# Mutating a nanobody against an Agenet-like domain-containing protein

The target is an Agenet-like domain-containing protein from Cyanophyceae.

Target sequence: MNVTTIAFTSSTSEAPQYVFGDRVAVKDMCEPQYWATGRVVGLRIDEVYQPGWWYTVQLDLPNGFAEEYVQIDLIPEAQIPTLQEQWRLKA

Starting nanobody (VHH), numbered sequentially rather than by an antibody scheme: QVQLQESGGGLVQAGGSLRLSCAASGSVFSIRNAGWYRQAPGKEREFVAGITIFGRTNYADSVKGRFTISRDNDTVYLQMNSLKPEDTAVYYCAARITLPSNPDYTDIYWGQGTQVTVSS

Predicted structure:
């Protein structure tokens, strides 16, 4: 197994919630099992528009589109079953 | 407290069109994503359409090609074309909203609903 370590400097003391390779889902208004999923392929800090960590997510869609999201737009993919159960009980 | 308010519902004949609007009252920092649900009498509430902050849309199969969700800064719209009697329902707006006092947290807010009735 090959291990690649990536280090970078940050203008904030707060660590990112997600790192390269993490599986995430993008919050949506449909039920959680249908939320778009993808993999984190980039990180950056924004200081102007919405300060904090921004994540580039390569979505599991045809053509492999990648879009940027802020931390509150995302959740770990592994949490989807729990969110789906909560959604079902609220309905 | 933030409240969502729907408007634009009403009675329309089959084949007709309606445009629903949903506006937030109160102080809002951003609407992260929003959508429409509907509930007919005796049925479970069902997802109709959703839109993310960056404009990605999702639609229920039953409305694809007929309904279009859109948004501007503070308002969410649902354009409903080629309406059918089975579209008759109360339509609810829902949104994930951040407030100025806590921009690192979102919650889901719901409107009170607007009746759409499609007659044959």
């Amino acid at each position: 197994m090959n291990v690649t370590t990536i280090a970078f400097t940050s203008s904030t003391s707060e660590a990112p919630q997600y790192v390269f390779g993490d599986r995430v889902a993008v919050k949506d208004m449909c039920e959680p099992q249908y939320w778009a999923t993808g993999r984190v392929v980039g990180l950056r800090i924004d200081e102007v528009y919405q300060p904090g960590w921004w994540y580039t997510v390569q979505l599991d869609l045809p053509n492999g589109f990648a879009e940027e999201y802020v931390q509150i737009d995302l959740i770990p993919e592994a949490q989807i079953p729990t969110l789906q159960e909560q959604w079902r009980l609220k309905a | 407290q933030v409240q969502l308010q729907e408007s634009g519902g009403g009675l329309v004949q089959a084949g007709g069109s309606l445009r629903l609007s949903c506006a937030a009252s109160g102080s809002v920092f951003s609407i992260r994503n929003a959508g429409w649900y509907r509930q007919a009498p005796g049925k479970e509430r069902e997802f109709v359409a959703g839109i993310t902050i960056f404009g990605r849309t999702n639609y229920a199969d039953s409305v694809k090609g007929r309904f279009t969700i859109s948004r501007d800064n503070d308002t969410v719209y649902l354009q409903m074309n080629s309406l059918k009697p089975e579209d008759t329902a109360v339509y609810y707006c829902a949104a994930r909203i951040t407030l100025p006092s806590n921009p690192d947290y979102t919650d889901i807010y719901w409107g009170q609903g607007t009746q759409v009735t499609v007659s044959s």

All structures and changes in binding described here are computed predictions, not laboratory measurements.

## CDR1 and CDR2 around target D73

The first candidate carries R32->Y and A34->P in the nanobody's CDR1, and its predicted affinity falls sharply. In the starting design, R32 forms a salt bridge with target D73, hydrogen bonds to target Q50 and rests against target I72, while A34 only grazes target M29. The candidate has no reliable modelled position on the target. Tyrosine removes the charge and proline may distort the backbone, so either could be responsible. The starting design remains the template, the best design so far on which the next candidate is built.

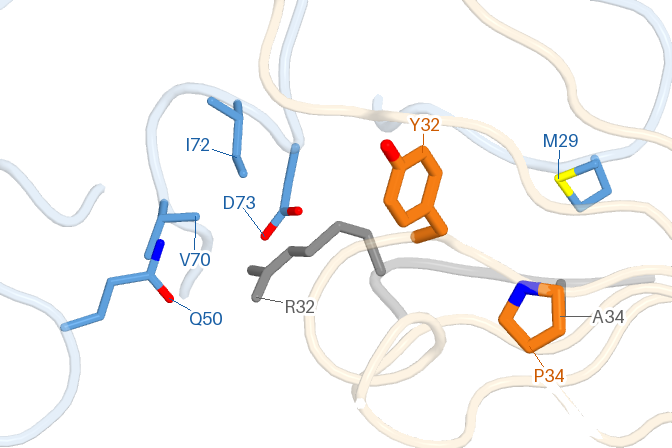
R32->Y and A34->P are overlaid on the earlier design's pose near target M29, Q50, I72 and D73, with old side chains gray, new ones orange and target residues blue. Throughout, dashed lines are the polar contacts of just the one model drawn; the text follows the consensus of the predictions, so the two can differ.

With F54->Y in CDR2 and T106->Y in CDR3, the nanobody is predicted to bind better. F54 lies against target Y69. Tyrosine keeps that contact, reaches target D73, and hydrogen bonds to both D73 and the backbone of target V70. This site appears to suit a ring with a polar tip.

At binder position 106, threonine's contact with target I72 gives way to a faint one with target K27. Elsewhere, binder R56 and N58 gain contacts with target A36 and C30, respectively, and binder R32 loses its hydrogen bond to target Q50. Y54 offers the more obvious explanation, but the pair is tested together. Both mutations enter the template.

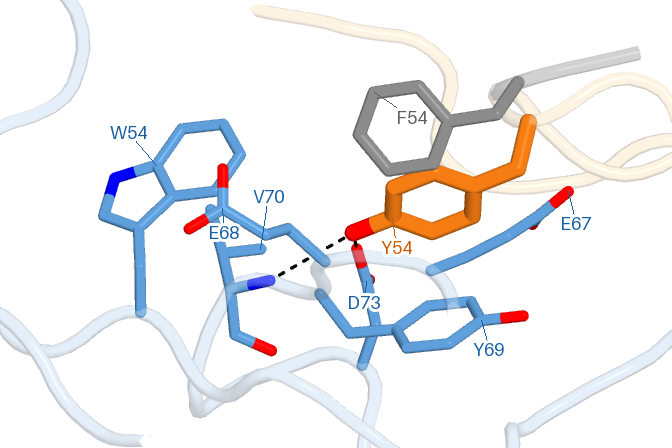
F54->Y is shown beside target E67, E68, Y69, V70 and D73.

R32->P, on its own, is predicted to bind far worse. The template's arginine pairs with target D73, whereas the proline candidate cannot be placed with confidence. Proline offers nothing to a carboxylate and also restricts the backbone, so the loss may reflect both the missing salt bridge and an altered CDR1.

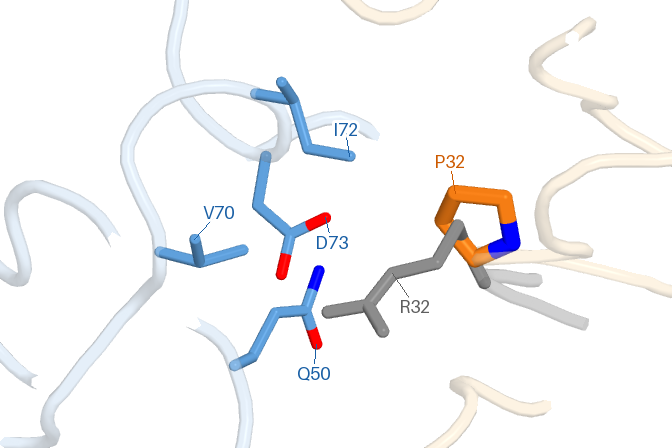
R32->P is shown with target Q50, V70, I72 and D73.

Combining G35->L with Y54->L makes predicted affinity fall steeply. Binder G35 sits at the edge of target M29, and Y54 engages target Y69, V70 and D73. No dependable complex emerges for the candidate. Leucine cannot supply the tyrosine's side-chain hydrogen bonds, and it may also be too bulky for a site that holds glycine. The two effects cannot be separated here.

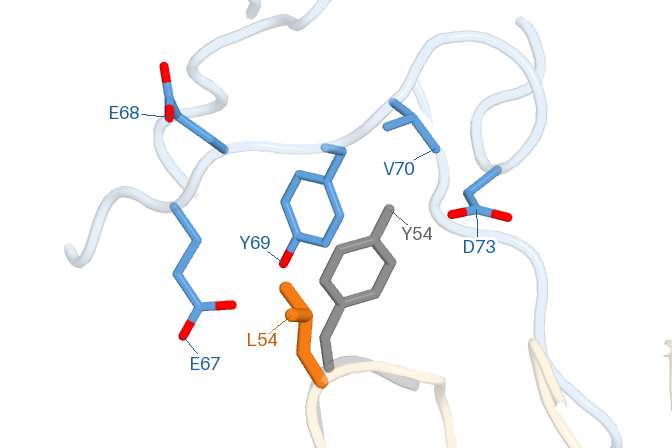
Y54->L is overlaid on the earlier design's pose, next to target Y69, V70 and D73.

The next candidate, R32->V with Y106->D, is predicted to bind much worse. Before mutation, R32 makes its salt bridge to target D73 and Y106 just brushes target K27. Afterwards, the binding geometry is too uncertain to read. Valine is short and nonpolar, a poor partner for aspartate, and any attraction between the new D106 and target K27 is evidently not enough to compensate.

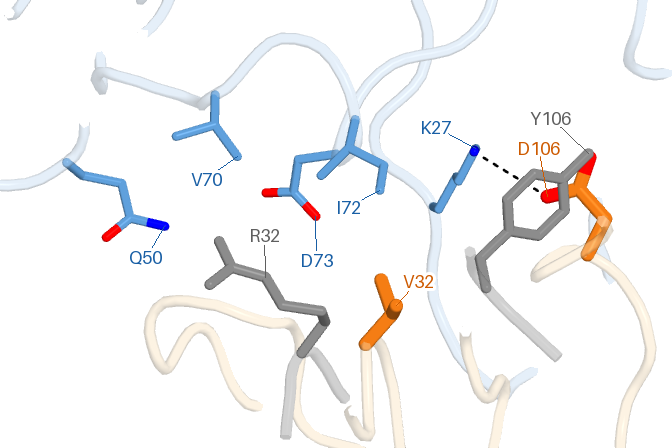
R32->V and Y106->D appear with target K27, Q50, I72 and D73.

For R32->H with Y106->E, predicted affinity falls. Histidine touches target D73 and hydrogen bonds to it in place of the salt bridge, while E106 trades tyrosine's faint contact with target K27 for no lasting partner. Binder N33, R56 and N58 also lose their packing against target D28, A36 and C30, respectively. The surviving link to D73 may explain why this loss is milder than those of the earlier position 32 candidates.

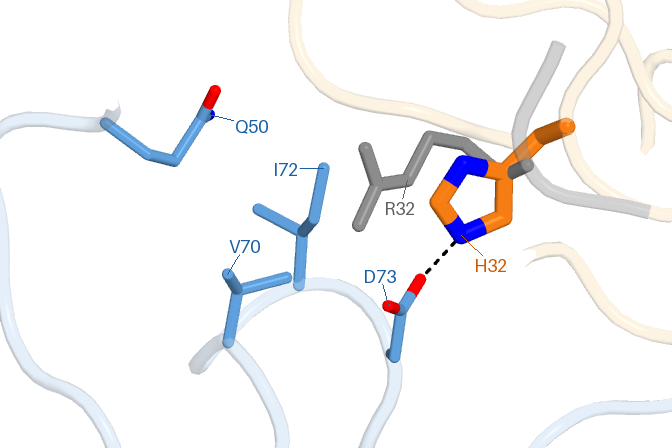
R32->H is drawn among target Q50, V70, I72 and D73.

R32->K together with T98->I brings a large fall in predicted affinity. In the template, R32 pairs with target D73 and T98 scarcely reaches target I72; the candidate yields no trustworthy pose. Because lysine keeps the positive charge, the site may need arginine's flat guanidinium group, with its greater reach and hydrogen-bonding capacity. Isoleucine could also disturb CDR3, so this inference is tentative. The template still carries only F54->Y and T106->Y.

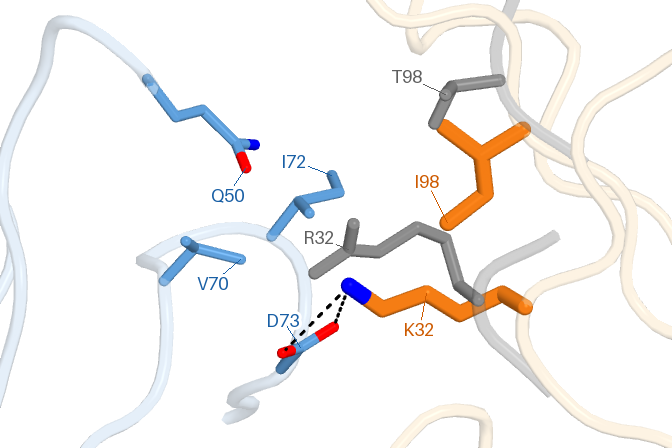
R32->K and T98->I are shown near target Q50, V70, I72 and D73.

## The target loop from K27 to C30

The single CDR3 mutation R96->Y is predicted to bind worse. Arginine donates a hydrogen bond to the backbone of target D28, whereas tyrosine leans on target M29 instead. The new nonpolar contact apparently does not repay the lost bond, and a positive side chain may also be better suited to the neighborhood of acidic D28.

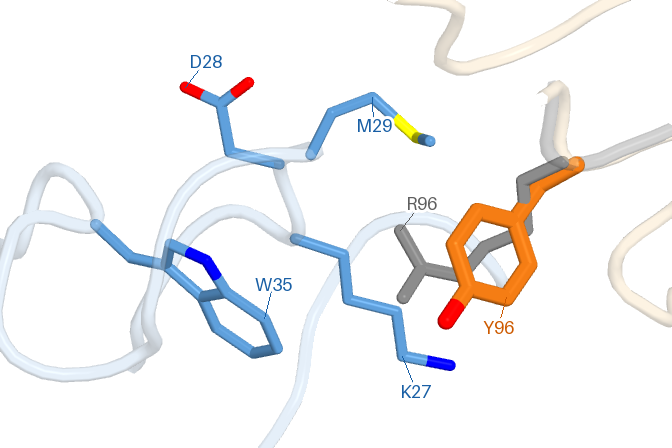
R96->Y is shown against target K27, D28, M29 and W35.

N33->D with I53->F leaves predicted affinity about the same. Binder N33 hydrogen bonds to the backbone of target K27 and lies against target D28 and M29. Aspartate keeps the packing, but loses the bond and brings a negative charge close to D28. Binder I53 has only marginal contact with target D73, and phenylalanine has no consistent contact at all. The changes at position 33 look unfavorable, so the contacts do not explain the neutral result. Neither mutation is kept.

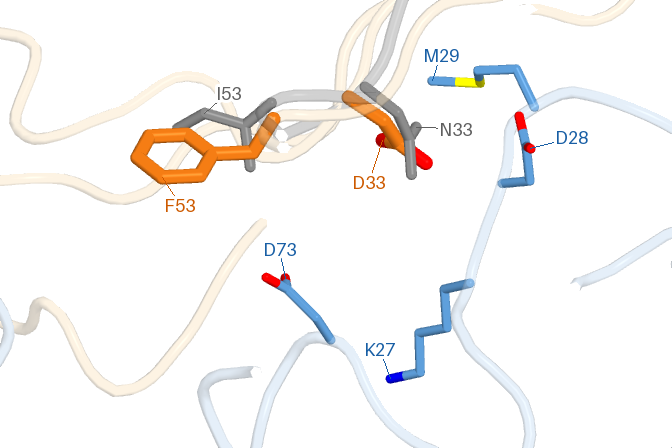
N33->D and I53->F appear beside target K27, D28, M29 and D73.

When A94->H accompanies R96->Y, predicted affinity falls. Binder A94 hardly meets target M29, whereas both new rings press against it. However, the bond from R96 to the target D28 backbone disappears, as does the packing of binder N33 on target D28 and binder R56 on target A36. Since R96->Y is unfavorable alone, the main lesson is that adding histidine does not rescue it.

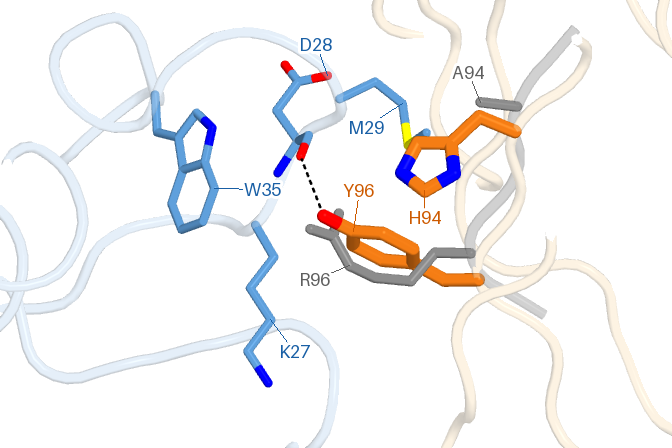
A94->H and R96->Y are drawn with target K27, D28, M29 and W35.

A94->G gives a candidate that is predicted to bind better. Alanine and glycine both merely skim target M29, so the contacts offer no explanation. Removing the methyl group might let the base of CDR3 settle differently, but that is conjecture. G94 joins the template.

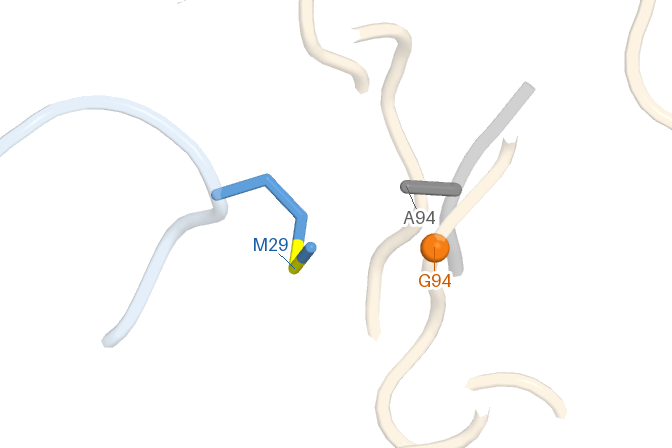
A94->G is shown next to target M29.

## CDR2, CDR3 and the surface around target I72

With R32->L and T52->R, predicted affinity falls a long way. In this template, R32 contacts target I72 as well as pairing with target D73, and binder T52 lightly touches target K27 and D28. The candidate's placement is unresolved. Leucine might suit I72 but cannot form the salt bridge, and an arginine at position 52 may be too large despite the nearby acid. Both mutations are set aside.

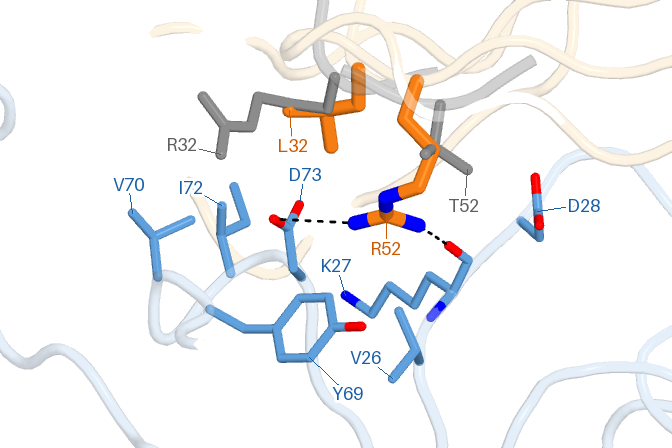
R32->L and T52->R are shown with target K27, D28, Y69, I72 and D73.

The pairing of I51->Y in CDR2 with D104->Y in CDR3 makes predicted affinity rise. Binder position 51 stays at the fringe of target D28 with either residue. D104 makes only glancing contact with target P51 and I72, whereas Y104 lies against target P51 and G52. Binder R32 also regains its hydrogen bond to target Q50 and packs against both Q50 and target D73.

A proline ring and the exposed backbone of a glycine make a good resting surface for an aromatic side chain. That makes Y104 a plausible source of the gain, though neither mutation is tested alone. Both pass into the template.

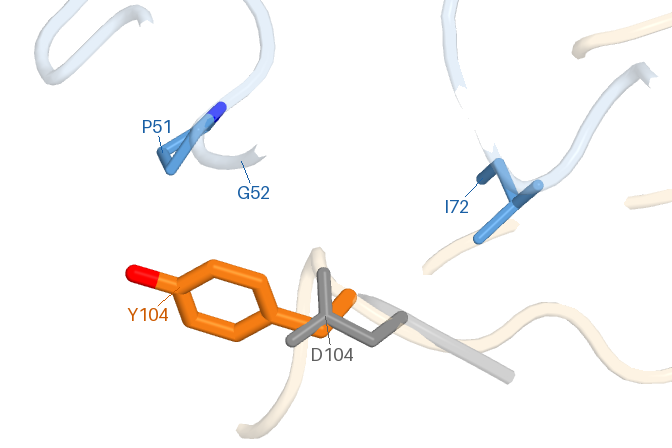
D104->Y is drawn beside target P51, G52 and I72.

The reversion Y54->F is predicted to bind far worse. It removes only the hydroxyl group, through which tyrosine bonds to target D73 and the backbone of target V70, yet the candidate has no convincing bound arrangement. This isolates the hydroxyl as important in the present template. The starting design does dock with F54, so the size of the penalty probably depends on the surrounding sequence.

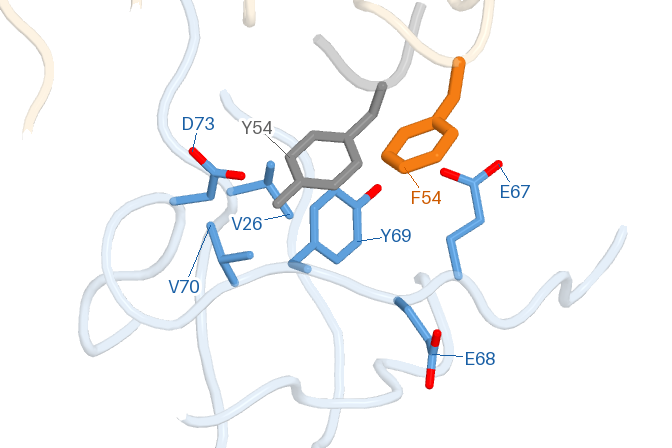
Y54->F is shown among target V26, E67, Y69, V70 and D73.

Predicted affinity falls sharply for R96->Y combined with Y106->K. In the current template, Y106 hydrogen bonds to target K27 and packs against both K27 and target I72. Lysine keeps the I72 contact and forms a salt bridge with target D73, but gives up K27. Y96 again exchanges the bond to the target D28 backbone for contact with target M29, and binder N33 loses its packing on D28. A new salt bridge thus need not improve a candidate, perhaps here because the hold on the K27 and D28 segment loosens. The template is unchanged.

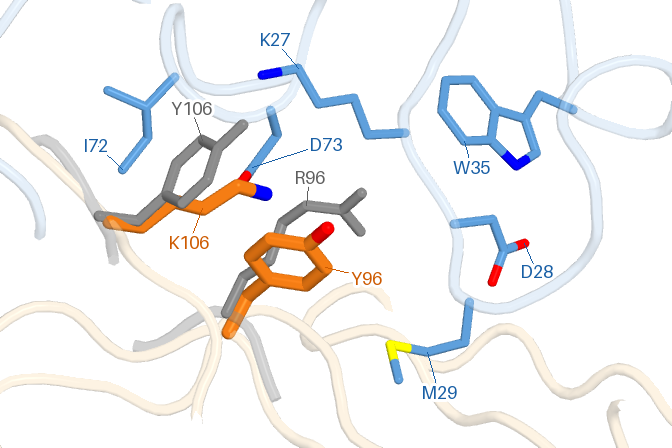
R96->Y and Y106->K appear with target K27, D28, M29, I72 and D73.

A candidate bearing A34->P and Y54->F is predicted to bind much worse. The template's A34 is barely within reach of target M29, while Y54 bonds to target V70 and D73. The new contacts cannot be assigned reliably. Losing the hydroxyl already causes a large fall by itself, so the result says little about proline, and neither mutation is adopted.

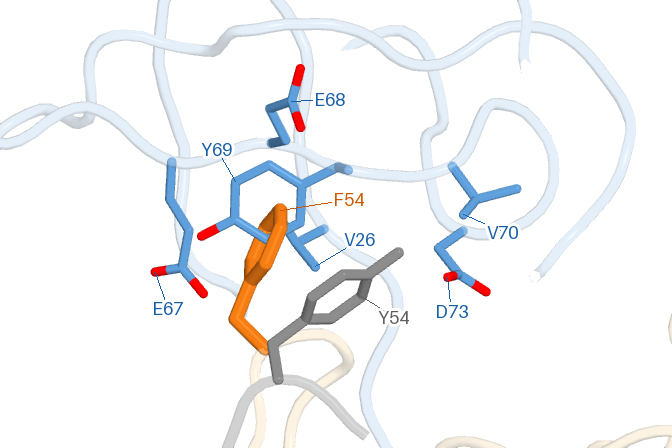
Y54->F is overlaid on the earlier design's pose, near target V26, Y69, V70 and D73.

## The whole interface

The best design carries I51->Y, F54->Y, A94->G, D104->Y and T106->Y. It is predicted to bind far better than the starting nanobody, and its interface is modelled with confidence.

Final sequence: QVQLQESGGGLVQAGGSLRLSCAASGSVFSIRNAGWYRQAPGKEREFVAGYTIYGRTNYADSVKGRFTISRDNDTVYLQMNSLKPEDTAVYYCGARITLPSNPYYYDIYWGQGTQVTVSS

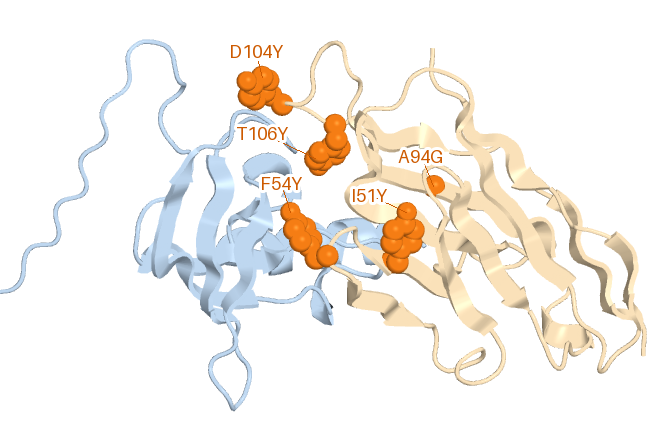
The whole final complex shows the target in pale blue and the binder in pale orange, with side chains that differ from the start as orange spheres.

The predictions favor a binder that meets target D73 with both arginine at position 32 and tyrosine at position 54. R32 supplies the salt bridge and also reaches target Q50 and I72. Y54 lays its ring on target Y69 and uses its hydroxyl to bond with D73 and the target V70 backbone.

Along the target loop from K27 to C30, the predictions favor side chains that hydrogen bond to the backbone, most clearly binder R96. Binder N33 and Y37 make similar bonds, although N33->D is tolerated alongside I53->F and Y37 is untested. Binder R56 and N58, also untested, give target D28 polar partners, while binder F47 covers target M29 and C30. Glycine is preferred to alanine at binder position 94. Tyrosines at 104 and 106 appear to suit target P51 and G52, and target K27 and I72, respectively, though these, like binder Y51, are supported only as members of pairs.

The predictions argue against replacing R32, removing the Y54 hydroxyl, or trading the R96 backbone bond for aromatic packing on target M29. Every candidate with a new proline in CDR1, or added bulk at binder position 35 or 52, is also predicted to bind far worse, but each loses R32 or Y54 as well, so the separate cost of those changes remains uncertain.